Researcher: The target is the cytotoxic translational repressor of a toxin-antitoxin stability system, from bacteria.
Target sequence: MADNTLRLDLNSPVFQRDLFVLEKAEQTALLSTLKRLSTMSWPQVYADRGLKWEAIHSRQGPNGQRLYSFRASKVFRVLGYRDGPWLRILSLHADHDSAYH
Starting binder, a 76-residue minibinder: MSKEELLEEIILFLDSSEFVFKEIKNQAREAEENGGSAEEFEDILDLIEFWAKYMKNKAEEFIEEAKEAKEEKKKQ

Predicted structure:
């Protein structure tokens, strides 16, 4: 049966540095969120109240793509963009305003 | 995707994975210095498992891209 689950791209050096400077509890929360995402379809991502998926209008991705953020924990949001089935992760931000600036 | 572009993506992915494994090793060393609680080791093992699963998924993507490139060449 065709797998309609989202694919995570975790290759961004910025994201990887952000991940490994987190306190362990926040790192665990982020990993839990990413694991859950890897089992979801795109419609489920858009509808998930915990993720709070939002478009970011003030910034663009590497090739002019629309950027999005979603909640990784009570403290952190993840910045990324959709590329077909892929969610390409760029960075972490400690609050809503830092993801937008 | 061309063969050259695919090889470049594979190299970037391996460089990225090398960095992540270095950081996981650093966390394991810190855990050892701090007495190595069961919870600390479980967190490290969870990171290893998570990244291994991601690497498997990426390898499958690379394999599929290589098959598509080979089929395009055959049709020419």
């Amino acid at each position: 049966m065709a797998d309609n689950t989202l694919r995570l791209d975790l290759n961004s050096p910025v994201f990887q540095r952000d991940l490994f400077v987190l306190e362990k509890a926040e790192q665990t929360a982020l990993l839990s969120t990413l694991k859950r995402l890897s089992t979801m379809s795109w419609p489920q991502v858009y509808a998930d109240r915990g993720l709070k998926w939002e478009a970011i209008h003030s910034r663009q991705g590497p090739n002019g793509q629309r950027l999005y953020s979603f909640r990784a924990s009570k403290v952190f949001r993840v910045l990324g963009y959709r590329d077909g089935p892929w969610l390409r992760i760029l960075s972490l931000h400690a609050d809503h305003d830092s993801a937008y600036h | 995707m061309s063969k050259e572009e695919l090889l470049e993506e594979i190299i970037l992915f391996l460089d990225s994975s090398e960095f992540v494994f270095k950081e996981i090793k650093n966390q394991a060393r810190e855990a050892e210095e701090n007495g190595g609680s069961a919870e600390e080791f479980e967190d490290i093992l969870d990171l290893i498992e998570f990244w291994a699963k991601y690497m498997k998924n990426k390898a499958e993507e690379f394999i599929e891209e290589a098959k598509e490139a080979k089929e395009e060449k055959k049709k020419q």
Both the structures and the changes in binding discussed here are computed by a model, and none has been measured in a lab. The first trial is p.Phe50Lys, midway along the binder's second helix. If that variant were built, would it beat the reference, which for now is the starting design?

Modeller: Probably not; it is predicted to fall far short, so the reference stands. In the starting design, binder Phe50 lies against Leu10, Leu31, Leu34 and Lys35 of the target. With lysine there, the model finds no placement it trusts, so there are no new contacts to read. The likely reason is charge: lysine brings a positive group to a greasy patch that already has the target's own Lys35 at its edge.

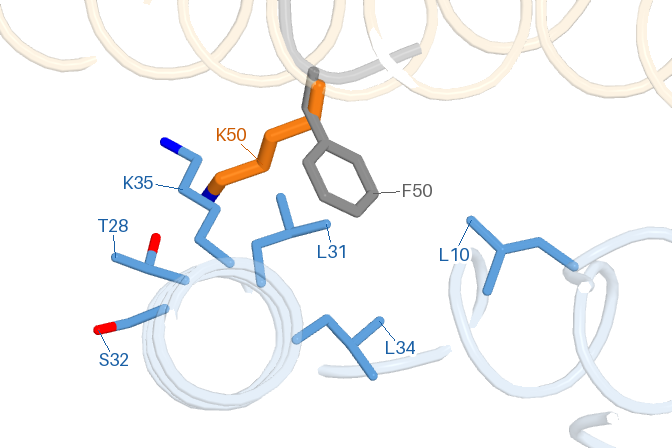
Close-up of p.Phe50Lys laid onto the earlier design's pose, with the old side chain gray, the new one orange and target residues, including Leu10, Leu31, Leu34 and Lys35, blue. Only one of the repeated predictions is pictured each time, with dashes for its possible hydrogen bonds; the text counts only contacts that most of the models share.

Researcher: Same position, different replacement: p.Phe50His. What does it do to the binder's affinity for the target?

Modeller: It is predicted to lower it by a large margin, and the reference is unchanged. Histidine would have to take over phenylalanine's place among the target's three leucines and Lys35, but the model doesn't settle on a pose for it. Histidine is a ring too, so ring shape alone seems not to be enough; its polarity probably suits those leucines poorly.

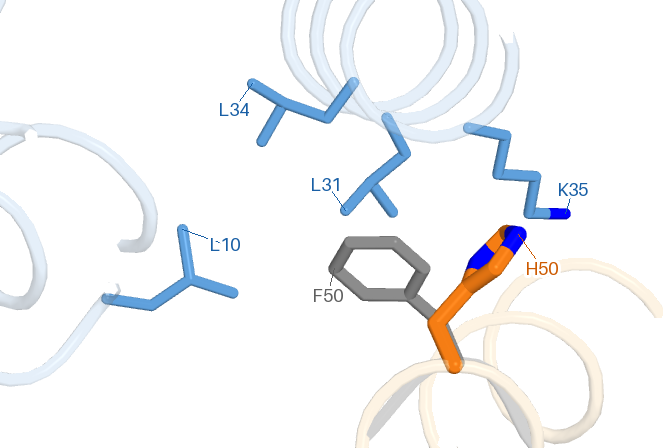
Close-up of p.Phe50His laid onto the earlier design's pose, with target Leu10, Leu31, Leu34 and Lys35.

Researcher: Now the first helix, p.Gln27Met. Is binding to the target worse or better?

Modeller: Neither; it is predicted to be about the same, so the replacement isn't carried forward. Binder Gln27 hydrogen-bonds to the target residue that is also Gln27. Methionine gives up that bond and rests on target Phe20 instead. Elsewhere, binder Glu60 gains a salt bridge with target Arg7, while Tyr54 loses its hydrogen bond to the backbone of Leu10. A plausible reading is that a greasy contact stands in for a polar one.

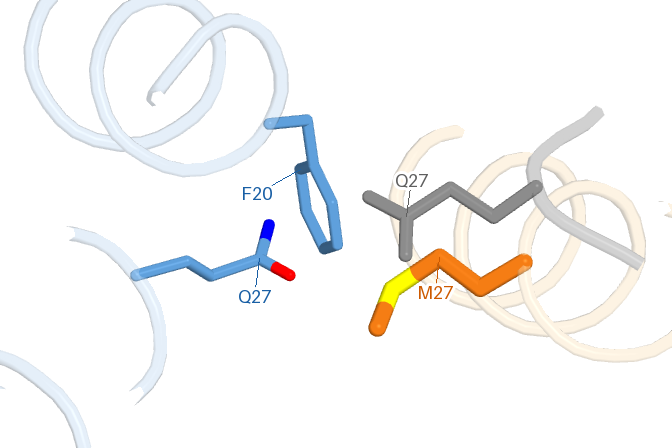
Close-up of p.Gln27Met with target Phe20 and Gln27.

Researcher: Next trial: p.Val20Lys, also on the first helix. Would the variant, if built, beat the reference?

Modeller: Probably not; the prediction puts it far behind, and the reference holds. Val20 is a small greasy side chain touching Gln16 and Phe20 of the target. Lysine in its place gets no reliable pose. A long charged chain is probably a poor partner for Phe20's aromatic face in so close a spot.

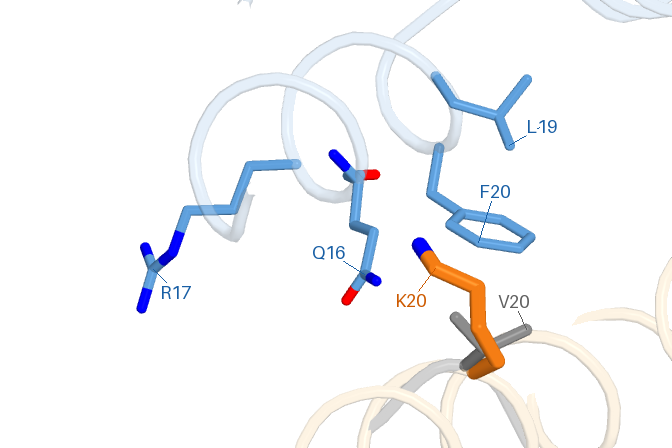
Close-up of p.Val20Lys laid onto the earlier design's pose, with target Gln16, Arg17, Leu19 and Phe20.

Researcher: Back to the second helix with p.Phe50Gly. What happens to affinity?

Modeller: It is expected to drop sharply, leaving the reference in place. Glycine has no side chain, so nothing is left to reach the target's Leu10, Leu31, Leu34 and Lys35, and the model isn't sure how the variant would sit. The lost greasy surface is the simplest explanation, though glycine also tends to loosen a helix.

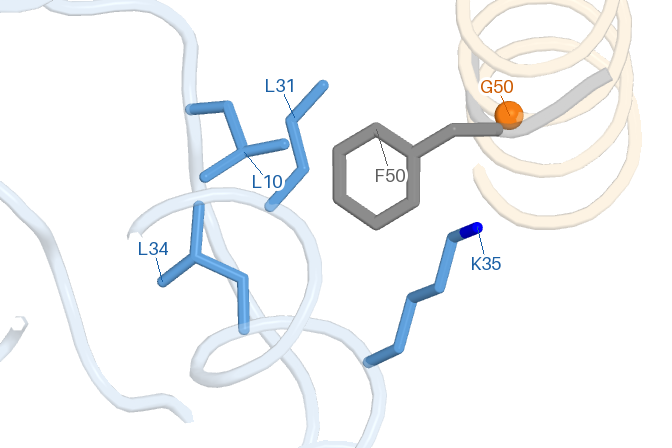
Close-up of p.Phe50Gly laid onto the earlier design's pose, with target Leu10, Leu31, Leu34 and Lys35.

Researcher: This trial has two replacements on the first helix, p.Phe19Leu and p.Glu23Thr. Is binding better or worse with the pair?

Modeller: Worse, by a clear margin in the prediction, so neither is kept. Phe19 covers target Gln16 and Arg17, and Glu23 lies along target Phe20. The model gives neither new residue a dependable position. Both are smaller than what they replace, so lost coverage is a fair guess, but the trial can't say which one does the harm.

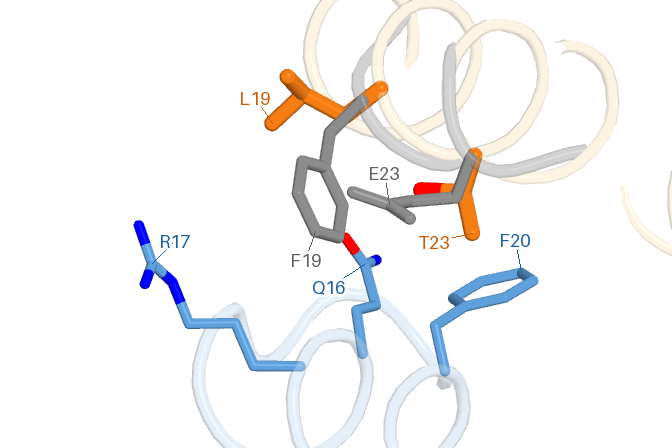
Close-up of p.Phe19Leu and p.Glu23Thr laid onto the earlier design's pose, with target Gln16, Arg17 and Phe20.

Researcher: Another pair: p.Ile24Phe on the first helix and p.Phe50Leu on the second. Would this variant beat the reference?

Modeller: Probably not; the two are predicted to be even, and the reference stays as it is. Phe24 still touches target Phe20, as Ile24 did. Leu50 keeps Leu34 and Lys35 but no longer reaches Leu10 or Leu31. Around them, binder Asp43 picks up a hydrogen bond to target Thr28, while the bonds from Ser16 to target Gln16 and from binder Gln27 to target Gln27 disappear. Both new residues are greasy, like the old ones, which may be why the pair is tolerated.

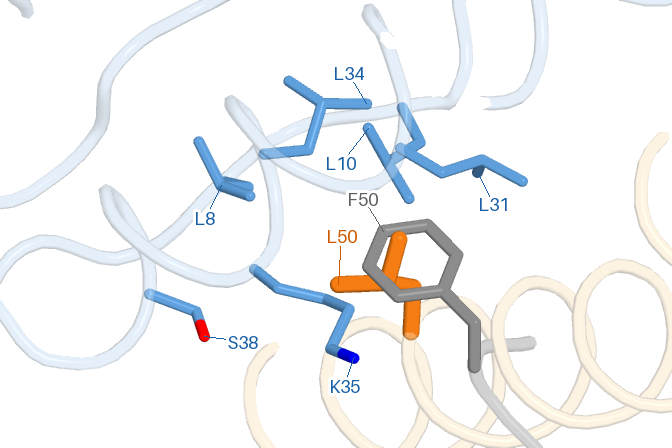
Close-up of p.Phe50Leu, with target Leu8, Leu10, Leu31, Leu34, Lys35 and Ser38.

Researcher: Then p.Glu23Asp with p.Asp46Ser, one on each helix. What do they do to affinity?

Modeller: Together they are predicted to lower it greatly, so the reference is kept. Glu23 rests on target Phe20, and Asp46 forms a salt bridge with target Lys35. Neither replacement is placed with any certainty. Serine carries no charge to pair with Lys35, and aspartate is shorter than glutamate; either could matter, and the trial doesn't separate them.

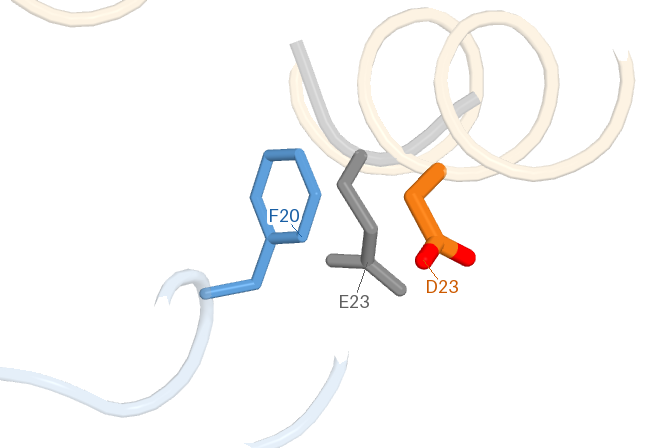
Close-up of p.Glu23Asp, with target Phe20.

Researcher: Two on the second helix: p.Glu40Asp and p.Asn57Gln. Is binding worse or better?

Modeller: Better, according to the prediction, and both replacements go into the new reference. Asp40 keeps the salt bridge that Glu40 had with target Lys24. Asn57 has no steady contact with the target, whereas the longer Gln57 reaches Arg7. That added reach may help, but the two were changed together, so the gain can't be assigned to either.

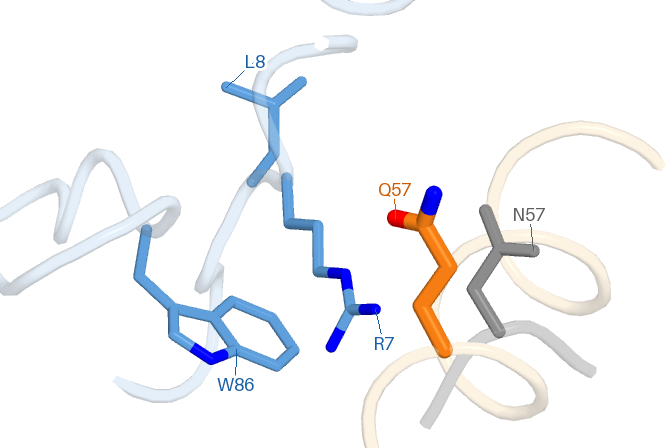
Close-up of p.Asn57Gln, with target Arg7, Leu8 and Trp86.

Researcher: With that reference, p.Gln27Trp on the first helix. If built, would it beat it?

Modeller: Probably not; it is predicted to be clearly weaker, and the reference remains. This is odd at first sight, because Trp27 gains contacts. Gln27 touches target Phe20 and bonds to target Gln27; tryptophan does both and also meets Lys24, Thr28 and Leu31. Meanwhile, binder Ile24 loses Phe20 and binder Trp51 loses target Gln16. Perhaps so bulky a side chain crowds its neighbours, where the slimmer methionine did not. In any case, a longer contact list is no guarantee of better predicted binding.

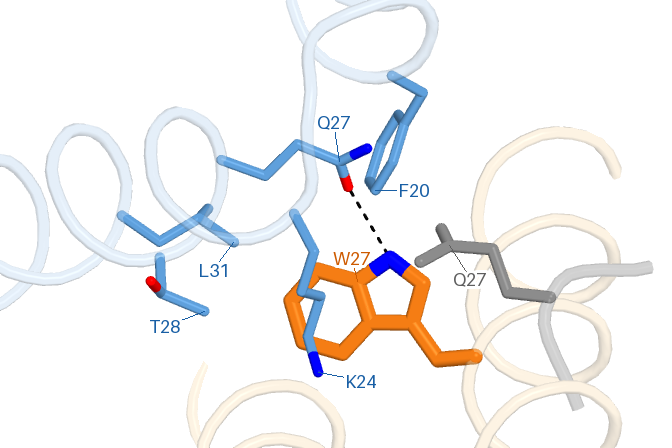
Close-up of p.Gln27Trp, with target Phe20, Lys24, Gln27, Thr28 and Leu31.

Researcher: p.Glu23Asp again, this time with p.Glu39Gln at the start of the second helix. What is the effect on affinity?

Modeller: A large predicted loss, so neither is adopted. Glu23 again starts out against target Phe20, while Glu39 has no steady contact in this reference. Neither new residue gets a pose worth trusting. The shorter reach of aspartate at position 23 is a reasonable suspect, since it also appears in the earlier losing pair, but it hasn't been tried alone.

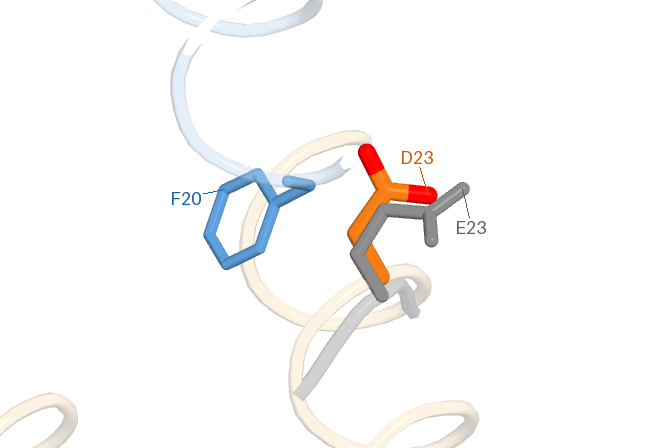
Close-up of p.Glu23Asp, with target Phe20.

Researcher: A single replacement now, p.Tyr54Phe, further along the second helix. Better or worse binding?

Modeller: Better, the model predicts, and Phe54 joins the reference. Tyr54 touches Leu8, Asp9 and Leu10 of the target, with hydrogen bonds to Asp9 and to the backbone of Asn11. Phenylalanine has no hydroxyl and loses both bonds, but its ring still lies on Asp9 and Leu10 and now meets Asn11. Asp46 also regains a salt bridge with target Lys35, while Ser16 loses its bonds to target Asn11 and Gln16. It may be that the ring matters more here than the hydroxyl; the contacts alone wouldn't have forecast a gain.

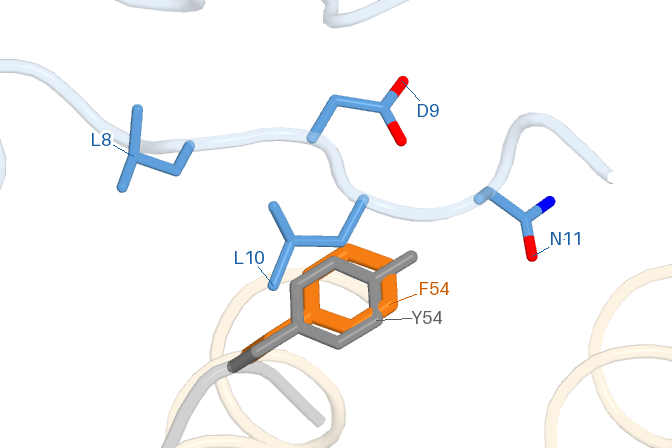
Close-up of p.Tyr54Phe, with target Leu8, Asp9, Leu10 and Asn11.

Researcher: On the first helix, p.Val20Glu. Would it beat the reference?

Modeller: Probably not; it is predicted to do far worse, and the reference stands. Valine's contacts with target Gln16 and Phe20 are at stake again, and glutamate can't be placed confidently. Lysine failed in the predictions here with the opposite charge, so the trouble is probably charge of either sign beside Phe20.

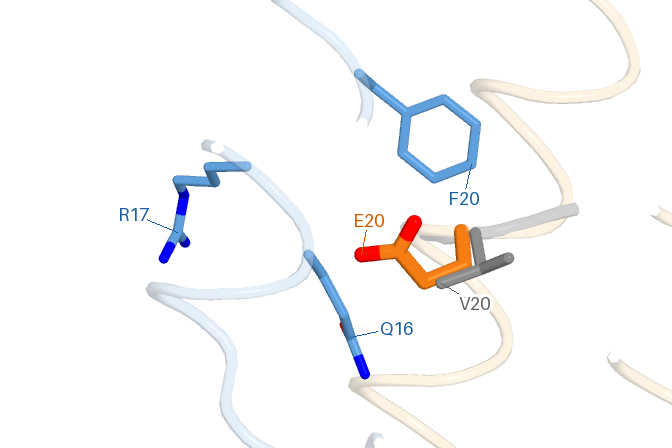
Close-up of p.Val20Glu laid onto the earlier design's pose, with target Gln16, Arg17 and Phe20.

Researcher: Position 50 once more: p.Phe50Ile. What does it do to affinity?

Modeller: It is predicted to raise it, so Ile50 is carried forward. Phe50 touches Leu10, Leu31, Leu34 and Lys35; isoleucine keeps only Leu31 and Lys35. Nearby, Ser16 bonds to target Asn11 again, Glu39 now meets target Thr28, and Asp43 bonds to Thr28. Isoleucine stays greasy, unlike lysine or histidine, and that fits. Why it should surpass phenylalanine isn't clear from its own contacts, which are fewer.

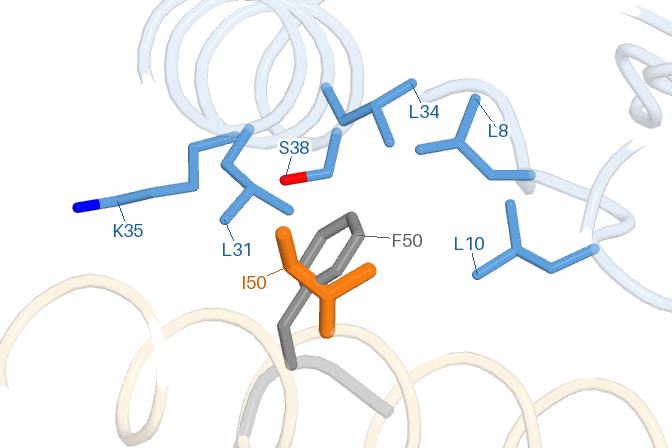
Close-up of p.Phe50Ile, with target Leu8, Leu10, Leu31, Leu34, Lys35 and Ser38.

Researcher: A pair near the far end of the interface: p.Gln57Glu and p.Glu60Asn. Is binding better or worse?

Modeller: Neither; it is predicted to stay level, and the reference keeps Gln57 and Glu60. Glu57 touches target Arg7 and Trp86, just as Gln57 does. Asn60 loses the salt bridge that Glu60 makes with Arg7 and finds no steady partner. One acid is gained and one lost near Arg7, which may be why the pair balances out.

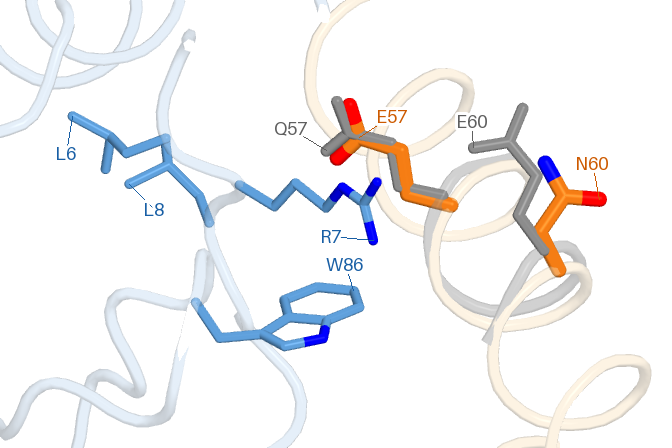
Close-up of p.Gln57Glu and p.Glu60Asn, with target Leu6, Arg7, Leu8 and Trp86.

Researcher: p.Trp51Phe, next to Ile50 on the second helix. If built, would it beat the reference?

Modeller: Probably not; they are predicted to be even, so tryptophan stays. Trp51 sits on Leu10 and Gln16 of the target. Phe51 keeps Leu10 and swaps Gln16 for Leu19, while Ile50 loses Leu31. Both are greasy aromatics, which probably explains the tie.

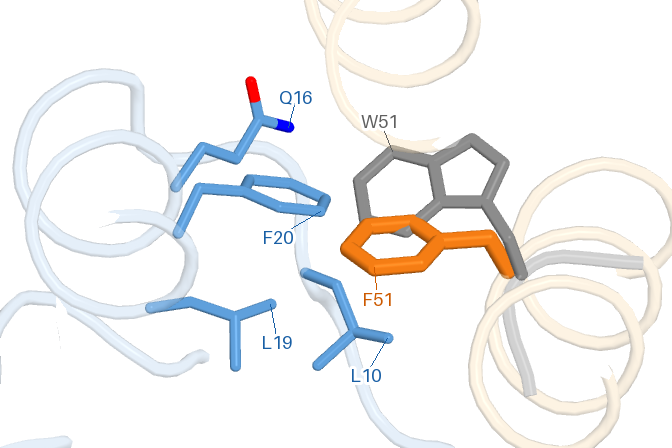
Close-up of p.Trp51Phe, with target Leu10, Gln16, Leu19 and Phe20.

Researcher: p.Ser16Asn, on the first helix. What happens to affinity?

Modeller: It is predicted to rise, and Asn16 enters the reference. Ser16 hydrogen-bonds to Asn11 and Gln16 of the target. Asn16 lets go of Gln16 but bonds to Asn11 through both that residue's side chain and its backbone. Binder Phe19 also regains target Arg17. Asparagine's larger polar group may simply hold this loop residue better than serine's small hydroxyl.

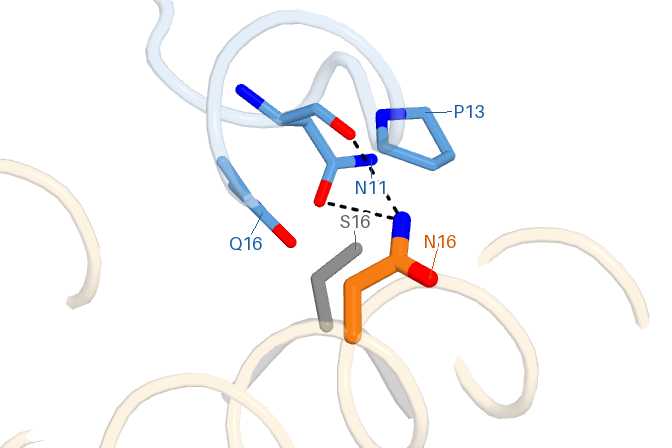
Close-up of p.Ser16Asn, with target Asn11, Pro13 and Gln16.

Researcher: p.Glu39Thr, at the start of the second helix. Worse or better?

Modeller: Unchanged, as far as the prediction can tell, so Glu39 remains. Glutamate lies against target Thr28, and the shorter threonine only grazes it. That contact seems to count for little.

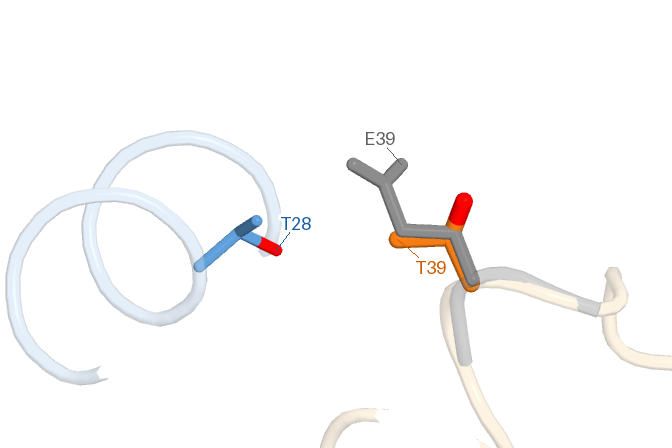
Close-up of p.Glu39Thr, with target Thr28.

Researcher: And p.Trp51Phe again, now that Asn16 is in the reference. Would it come out ahead?

Modeller: Probably not; once more the two are predicted to tie, and Trp51 stays. Tryptophan now touches Leu10, Gln16 and Leu19 of the target. Phenylalanine gives up Gln16 and keeps both leucines, and binder Leu47 gains Leu19. As before, one aromatic seems to do as well as the other.

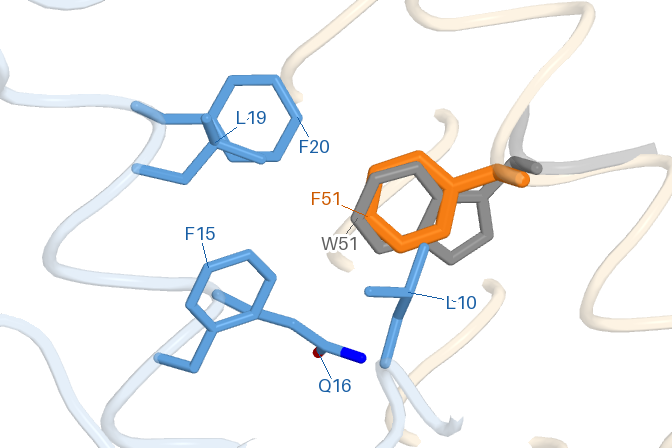
Close-up of p.Trp51Phe in the later reference, with target Leu10, Phe15, Gln16, Leu19 and Phe20.

Researcher: So which design ends up best?

Modeller: The last reference, which carries p.Ser16Asn, p.Glu40Asp, p.Phe50Ile, p.Tyr54Phe and p.Asn57Gln. It is predicted to bind far better than the starting design, with a confidently modelled interface.
Final binder sequence: MSKEELLEEIILFLDNSEFVFKEIKNQAREAEENGGSAEDFEDILDLIEIWAKFMKQKAEEFIEEAKEAKEEKKKQ

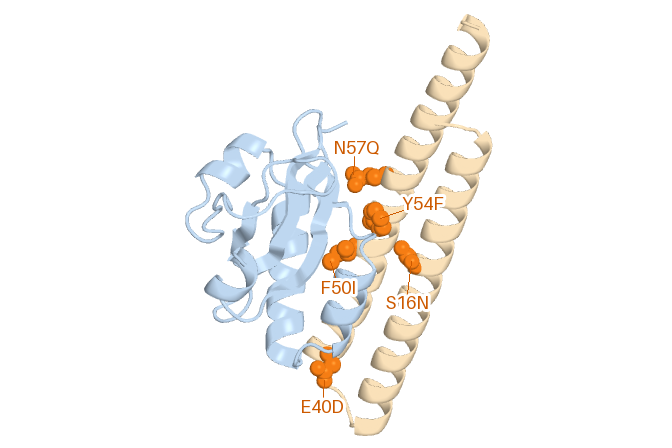
The whole final complex, target pale blue and binder pale orange, with the side chains that differ from the start shown as orange spheres.

Researcher: What does this target want from a binder, then?

Modeller: The predictions favor a greasy centre with polar and acidic side chains around it. At the centre are the target's Phe20, Leu31 and Leu10. Position 20 should stay small and greasy like valine, since either charge there is predicted to be very costly. Position 50 wants a greasy side chain: isoleucine does best, and leucine holds level, though only as part of a pair. Lysine, histidine and glycine there are all to be avoided. Position 51 accepts tryptophan or phenylalanine, and position 54 favors phenylalanine over tyrosine.

Around that centre, position 16 favors asparagine, which bonds to target Asn11. Position 27 tolerates glutamine or methionine, but tryptophan looks too big. Glutamate at 23 is best left alone, with some doubt, because every replacement there came with a second one. The same caution covers Phe19.

The target's basic residues offer partners for acids: Lys24 for Asp40, Lys35 for Asp46, Arg7 for Glu60. Keeping these is sensible, but the evidence is thinner. Asp46 was only replaced alongside Glu23, and losing Glu60 cost nothing when position 57 became an acid. Gln57 came in with Asp40, so their shared gain can't be split. Position 39 appears free to vary, at least to threonine.